Engineer: The target is a DUF5615 domain-containing protein from Betaproteobacteria: MAALLLDENLPRSTADALARAGHDVLHIAQAEAAAEDRRVLALARASGRVLVTFDADFGDLVYRRGEPVPPAILYLRLHPIDGAVAAALVLQALDEPVQGQFVVCTREGLRRRALPPQP

The starting binder is a nanobody: QVQLQESGGGLVMTGGSLRLSCAVSGRTFNIIEFAWFRQAPGKEREFVSGMVSSNDATYSADSVKDRFTISRDKTKNTVYLQMNSLKPEDTAVYYCAAEGGTRYTPDNPDEGYNYWGQGTQVTVSS

Computed backbone of the complex, before any changes:
Amino acid sequence: MAALLLDENLPRSTADALARAGHDVLHIAQAEAAAEDRRVLALARASGRVLVTFDADFGDLVYRRGEPVPPAILYLRLHPIDGAVAAALVLQALDEPVQGQFVVCTREGLRRRALPPQP
Amino acid sequence: QVQLQESGGGLVMTGGSLRLSCAVSGRTFNIIEFAWFRQAPGKEREFVSGMVSSNDATYSADSVKDRFTISRDKTKNTVYLQMNSLKPEDTAVYYCAAEGGTRYTPDNPDEGYNYWGQGTQVTVSS
């Protein structure tokens, strides 16, 4: 079981499938304006949750801009978006420990990188 | 439902301090974060400071992180924003927000919603 934070752009069907698989799923509520990526990242870190996202900008925040990191980031590169496939990719990534990793998840496979060390 | 009511705004001189209060009422069990936002005339609303509801961990925007502190008094159901070393660029309407998240379980999702206060004006003069 992992504690997951899904950003507002992930389908509810993805959140539901991950919860049915036995994970602790928190899905950010939809707002009138899109949540800023720095806020989402800070929430994932502060709550101790693995961030699940479609947004490539989180890599830039942690690798280039030095933002403090959550336990892990699962970046789904999925086009077109499909809620069931998104859930399957997350489950595949979670078959191995993800702590301290940035995982790029695609239909072709997973690529795992170490997140930047924290001071 | 959650209701938020801000107070404590006003006029203050550059270098001064002010503490904003946000009275929180209603059912907060689906609230994941309390936050302060602000909006200056002609600008977009921007994040100021936030606090995770489950453990009171805090974080702030870079522009205020050494000057503003979010805190909570659970016995009074009140969230605070302590603002020190105020500058004219801090002039804005400040909003308290309670941000929700949906917690999924296999049986029944527990829906969360976002709530906003009406705002309180802070004006910092030279």

How does it sit?

Analyst: Numbering sequentially along each chain, the binder's CDR3 runs along the target's Val25–Ala29 stretch and reaches Arg12 and Arg20. CDR1, CDR2 and framework residues meet the target helix bearing Arg39 through Ala46. All structures and outcomes here are computed, not measured.

Engineer: Binder Glu99, in CDR3, forms a salt bridge with target Arg39. How does p.Glu99Met affect recognition?

Analyst: Predicted recognition improves, making this mutant the parent. Methionine only grazes Arg39, and binder Tyr104 loses its hydrogen bond to target Arg12, so the contacts don't explain the gain.

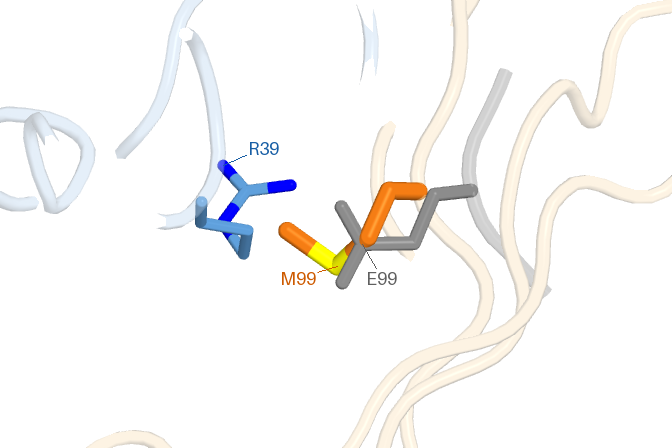
p.Glu99Met beside target Arg39, with the old side chain gray, the new one orange and target residues blue. In every panel, a dashed line is a polar contact in that particular model; the discussion ignores those that don't recur across predictions.

Engineer: Binder Tyr59, in CDR2, rests against target Arg39 and Ala42, while Thr102 in CDR3 pairs backbones with target His27. With p.Tyr59Val and p.Thr102Ile together, is binding predicted to drop?

Analyst: Yes, sharply, leaving no reliable docking. Either mutation could be responsible, and the parent stays.

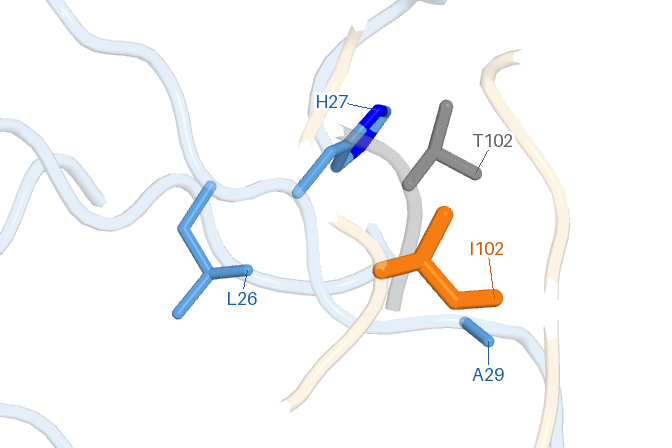
p.Thr102Ile with target Leu26, His27 and Ala29.

Engineer: Binder Ile32, in CDR1, touches target Leu26. Would you expect p.Ile32Val to destabilise the complex?

Analyst: No, predicted stability is about level, so isoleucine stays. Valine still reaches Leu26, suggesting the extra carbon matters little.

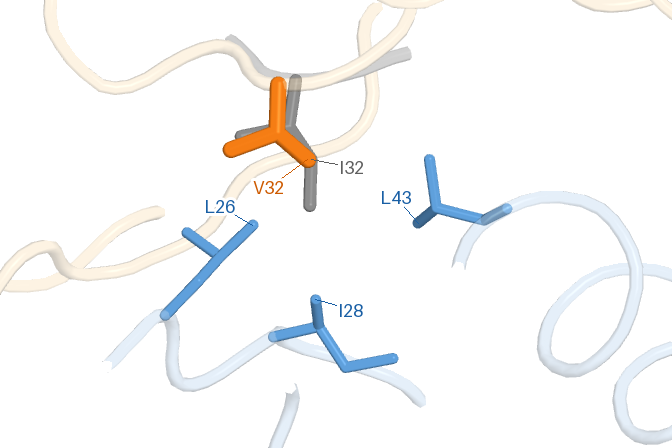
p.Ile32Val with target Leu26, Ile28 and Leu43.

Engineer: Binder Glu111, in CDR3, lies against target Arg12 in a salt bridge. What does p.Glu111Gly do to recognition?

Analyst: Predicted recognition suffers badly, with no convincing placement. Glycine removes the negative charge, which may anchor the loop.

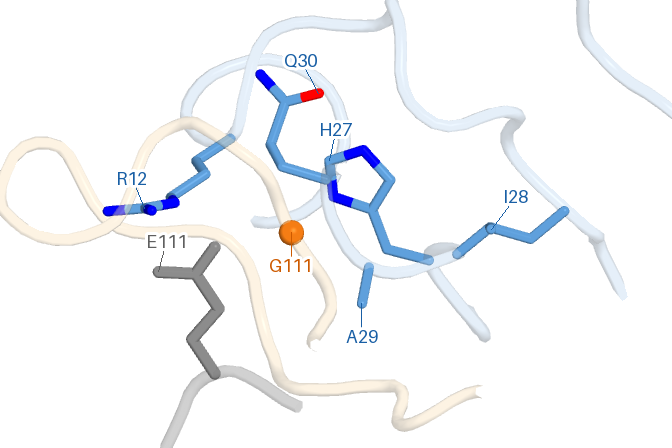
p.Glu111Gly overlaid on the parent's pose, near target Arg12, His27 and Gln30.

Engineer: Suppose p.Tyr59Asp replaces the binder's ring on target Arg39 and Ala42. Does predicted binding fall?

Analyst: Yes, steeply, and the model cannot settle on a complex. A negative charge near arginine apparently cannot substitute for the ring's packing.

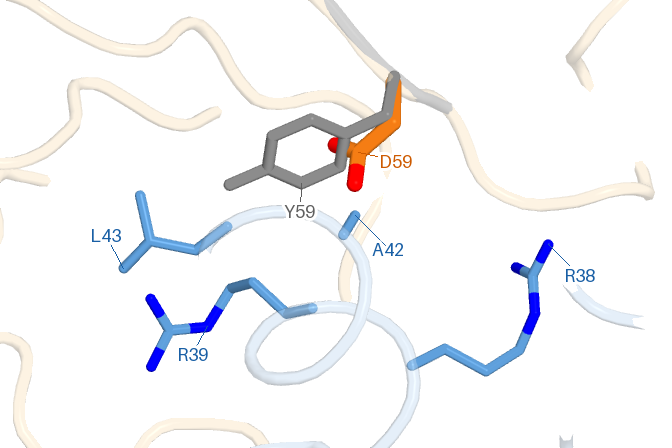
p.Tyr59Asp overlaid on the parent's pose, near target Arg39 and Ala42.

Engineer: Would p.Glu111Trp, at the binder's salt bridge to target Arg12, destabilise the complex?

Analyst: Yes, severely in the prediction, with no dependable pose. Tryptophan can stack on arginine, but that seems no replacement for pairing charges.

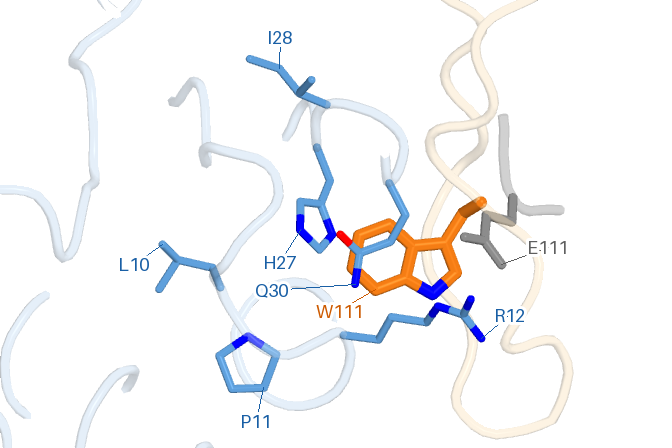
p.Glu111Trp overlaid on the parent's pose, near target Pro11, Arg12 and His27.

Engineer: Binder Pro106, in CDR3, has no consistent target contact in this parent. How does p.Pro106Arg affect recognition?

Analyst: Predicted recognition improves, and this becomes the parent. Arg106 lies against target Arg20 and hydrogen-bonds to it through its own backbone. Binder Tyr104 regains its bond to target Arg12, and binder Trp116 gains one to target Glu32. Since both arginines are positive, a resettled loop is a likelier explanation than charge.

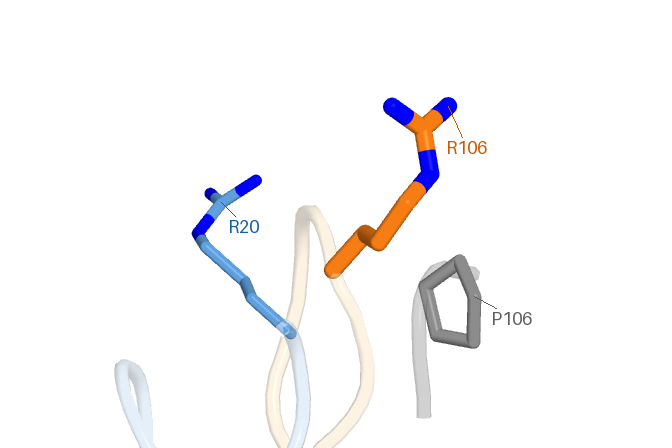
p.Pro106Arg beside target Arg20.

Engineer: Binder Asn55, in CDR2, hydrogen-bonds to the backbone of target Ala46. Assuming p.Asn55Tyr, is binding predicted to drop?

Analyst: Yes, heavily, and the docking becomes uncertain. A long ring probably cannot reproduce the short amide's bond at this helix end.

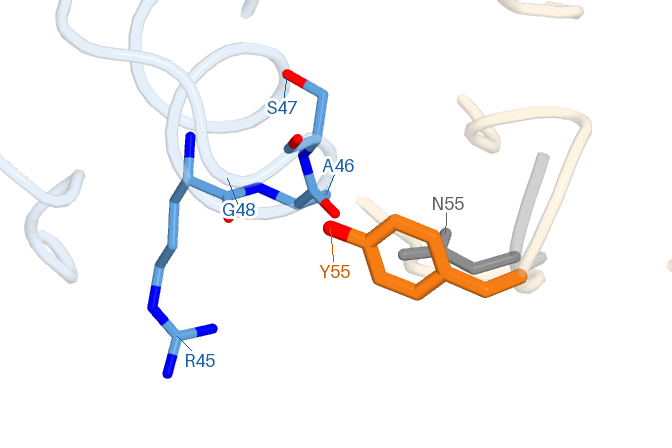
p.Asn55Tyr overlaid on the parent's pose, near target Ala46, Ser47 and Gly48.

Engineer: Would p.Asn55Phe, at that same contact with target Ala46, destabilise the complex?

Analyst: Yes, greatly, with no credible pose predicted. Both rings lose the amide and add bulk, and either effect might be the cause.

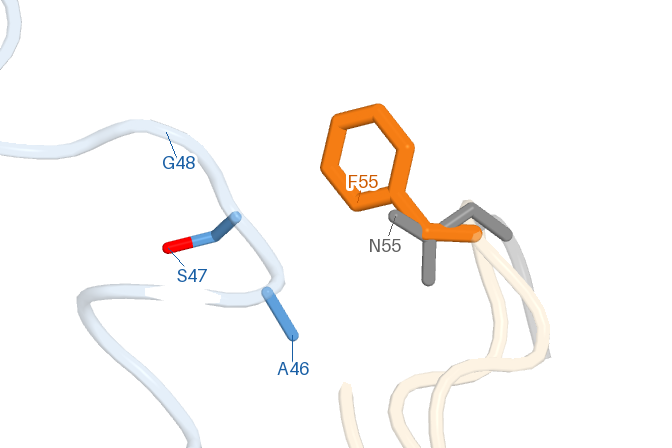
p.Asn55Phe overlaid on the parent's pose, near target Ala46, Ser47 and Gly48.

Engineer: How does recognition respond to p.Tyr59Asn, where the binder leans on target Arg39 and Ala42?

Analyst: It is predicted to suffer greatly, without a clear binding mode. Neutral asparagine fares like aspartate, pointing to lost packing more than charge.

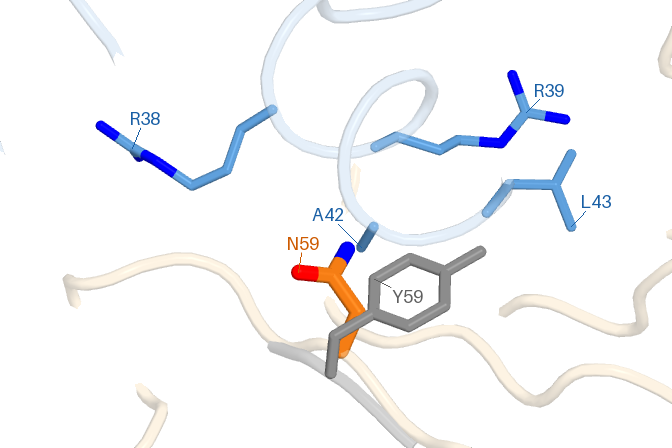
p.Tyr59Asn overlaid on the parent's pose, near target Arg39 and Ala42.

Engineer: Binder Gly101, in CDR3, just brushes target Leu26, His27 and Ala29. With p.Gly101Ala, does predicted binding drop?

Analyst: No, it rises, giving a new parent. The methyl group settles against Leu26, plausibly filling a gap and stiffening the loop. The gain comes despite binder Tyr104 losing its packing on target Arg12, and binder Arg106 its backbone bond to target Arg20.

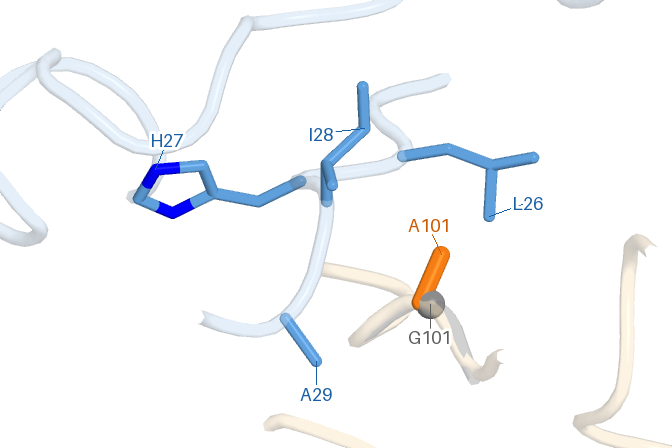
p.Gly101Ala with target Leu26, His27, Ile28 and Ala29.

Engineer: Would you expect p.Tyr59Arg, at the binder's contact with target Arg39 and Ala42, to destabilise the complex?

Analyst: Yes, the predicted loss is large, with no trustworthy docking. Arginine is long but lacks the ring, and Arg39 may also repel it.

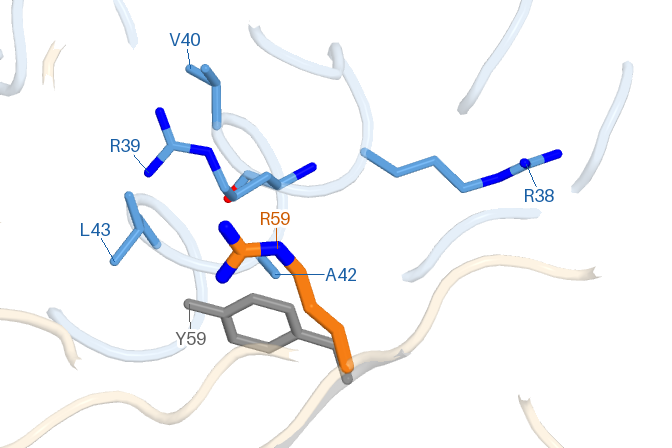
p.Tyr59Arg overlaid on the parent's pose, near target Arg38, Arg39 and Ala42.

Engineer: What happens to recognition when p.Glu111Phe replaces the binder's salt bridge to target Arg12?

Analyst: Predicted recognition falls steeply, and no firm pose emerges. Glycine, tryptophan and phenylalanine all lack the carboxylate, the likely common cause.

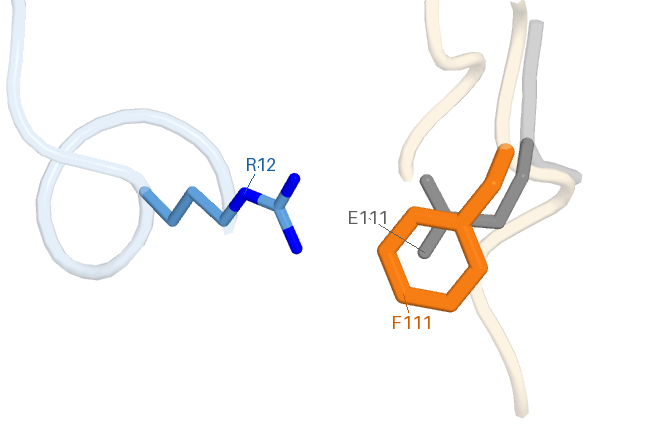
p.Glu111Phe overlaid on the parent's pose, beside target Arg12.

Engineer: Binder Phe29, in CDR1, makes no lasting target contact, while Tyr59 still meets target Arg39 and Ala42. Is binding predicted to drop with p.Phe29Leu plus p.Tyr59Phe?

Analyst: No, it is predicted to rise, and both join the parent. Leu29 likewise lacks steady contact, while Phe59 covers target Ala42, Leu43 and Ala46. Binder Tyr104 again rests on target Arg12, though binder Arg45 and Phe47 leave target Ala33 and Glu36, respectively. A nonpolar ring plausibly suits this hydrophobic patch, but neither mutation can be credited alone.

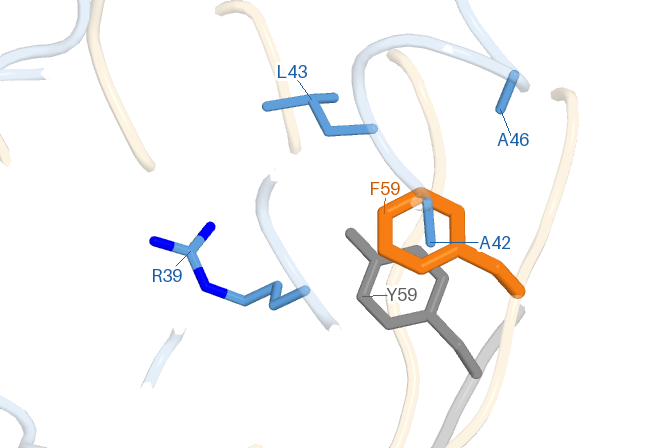
p.Tyr59Phe with target Arg39, Ala42, Leu43 and Ala46.

Engineer: Binder Arg106 now lies against target Arg20, with hydrogen bonds involving each one's backbone. Would the reversion p.Arg106Pro destabilise the complex?

Analyst: No, predicted stability is essentially unchanged, and arginine stays. Proline keeps the packing and the bond from its own backbone, so arginine's earlier advantage may depend on the surrounding sequence.

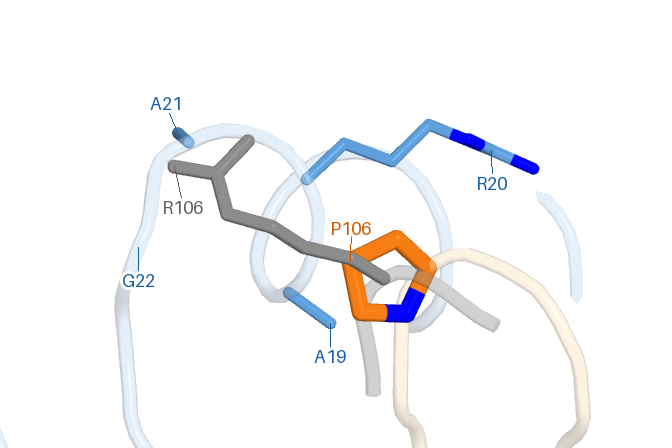
p.Arg106Pro with target Ala19, Arg20, Ala21 and Gly22.

Engineer: Binder Glu33, in CDR1, forms a salt bridge with target Arg39. How does p.Glu33Pro affect recognition?

Analyst: Predicted recognition suffers severely, leaving no reliable arrangement. Proline removes the charge and constrains the backbone, and either could account for it.

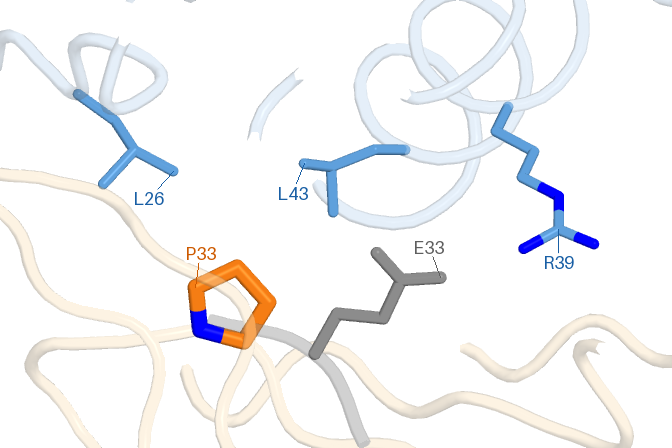
p.Glu33Pro with target Leu26, Arg39 and Leu43.

Engineer: Which design comes out best?

Analyst: The one carrying p.Phe29Leu, p.Tyr59Phe, p.Glu99Met, p.Gly101Ala and p.Pro106Arg. It has a confidently modelled interface and far better predicted binding than the start: QVQLQESGGGLVMTGGSLRLSCAVSGRTLNIIEFAWFRQAPGKEREFVSGMVSSNDATFSADSVKDRFTISRDKTKNTVYLQMNSLKPEDTAVYYCAAMGATRYTRDNPDEGYNYWGQGTQVTVSS

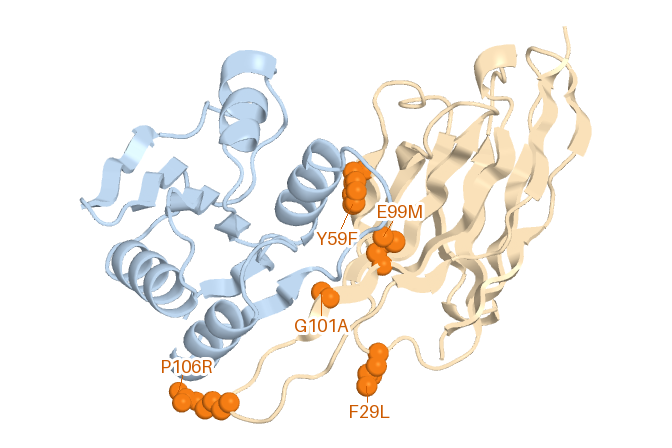
The final complex, with the target pale blue, the binder pale orange and side chains differing from the start as orange spheres.

Engineer: What does this target want from a binder?

Analyst: The predictions favor glutamates at binder positions 111 and 33, facing target Arg12 and Arg39, although methionine is preferred to glutamate at 99. They favor an aromatic ring at 59 against the helix around target Ala42, asparagine at 55 for the backbone of target Ala46, and alanine over glycine at 101 beside target Leu26. Binder Gly100, Thr102 and Tyr104 pair backbones with target Ala29, His27 and Val25, though none is varied alone.

Position 32 accepts isoleucine or valine, and 106 arginine or, in the final context, proline. The predictions argue against removing the acid at 111, rings at 55, the nonaromatic replacements tried at 59, and proline at 33.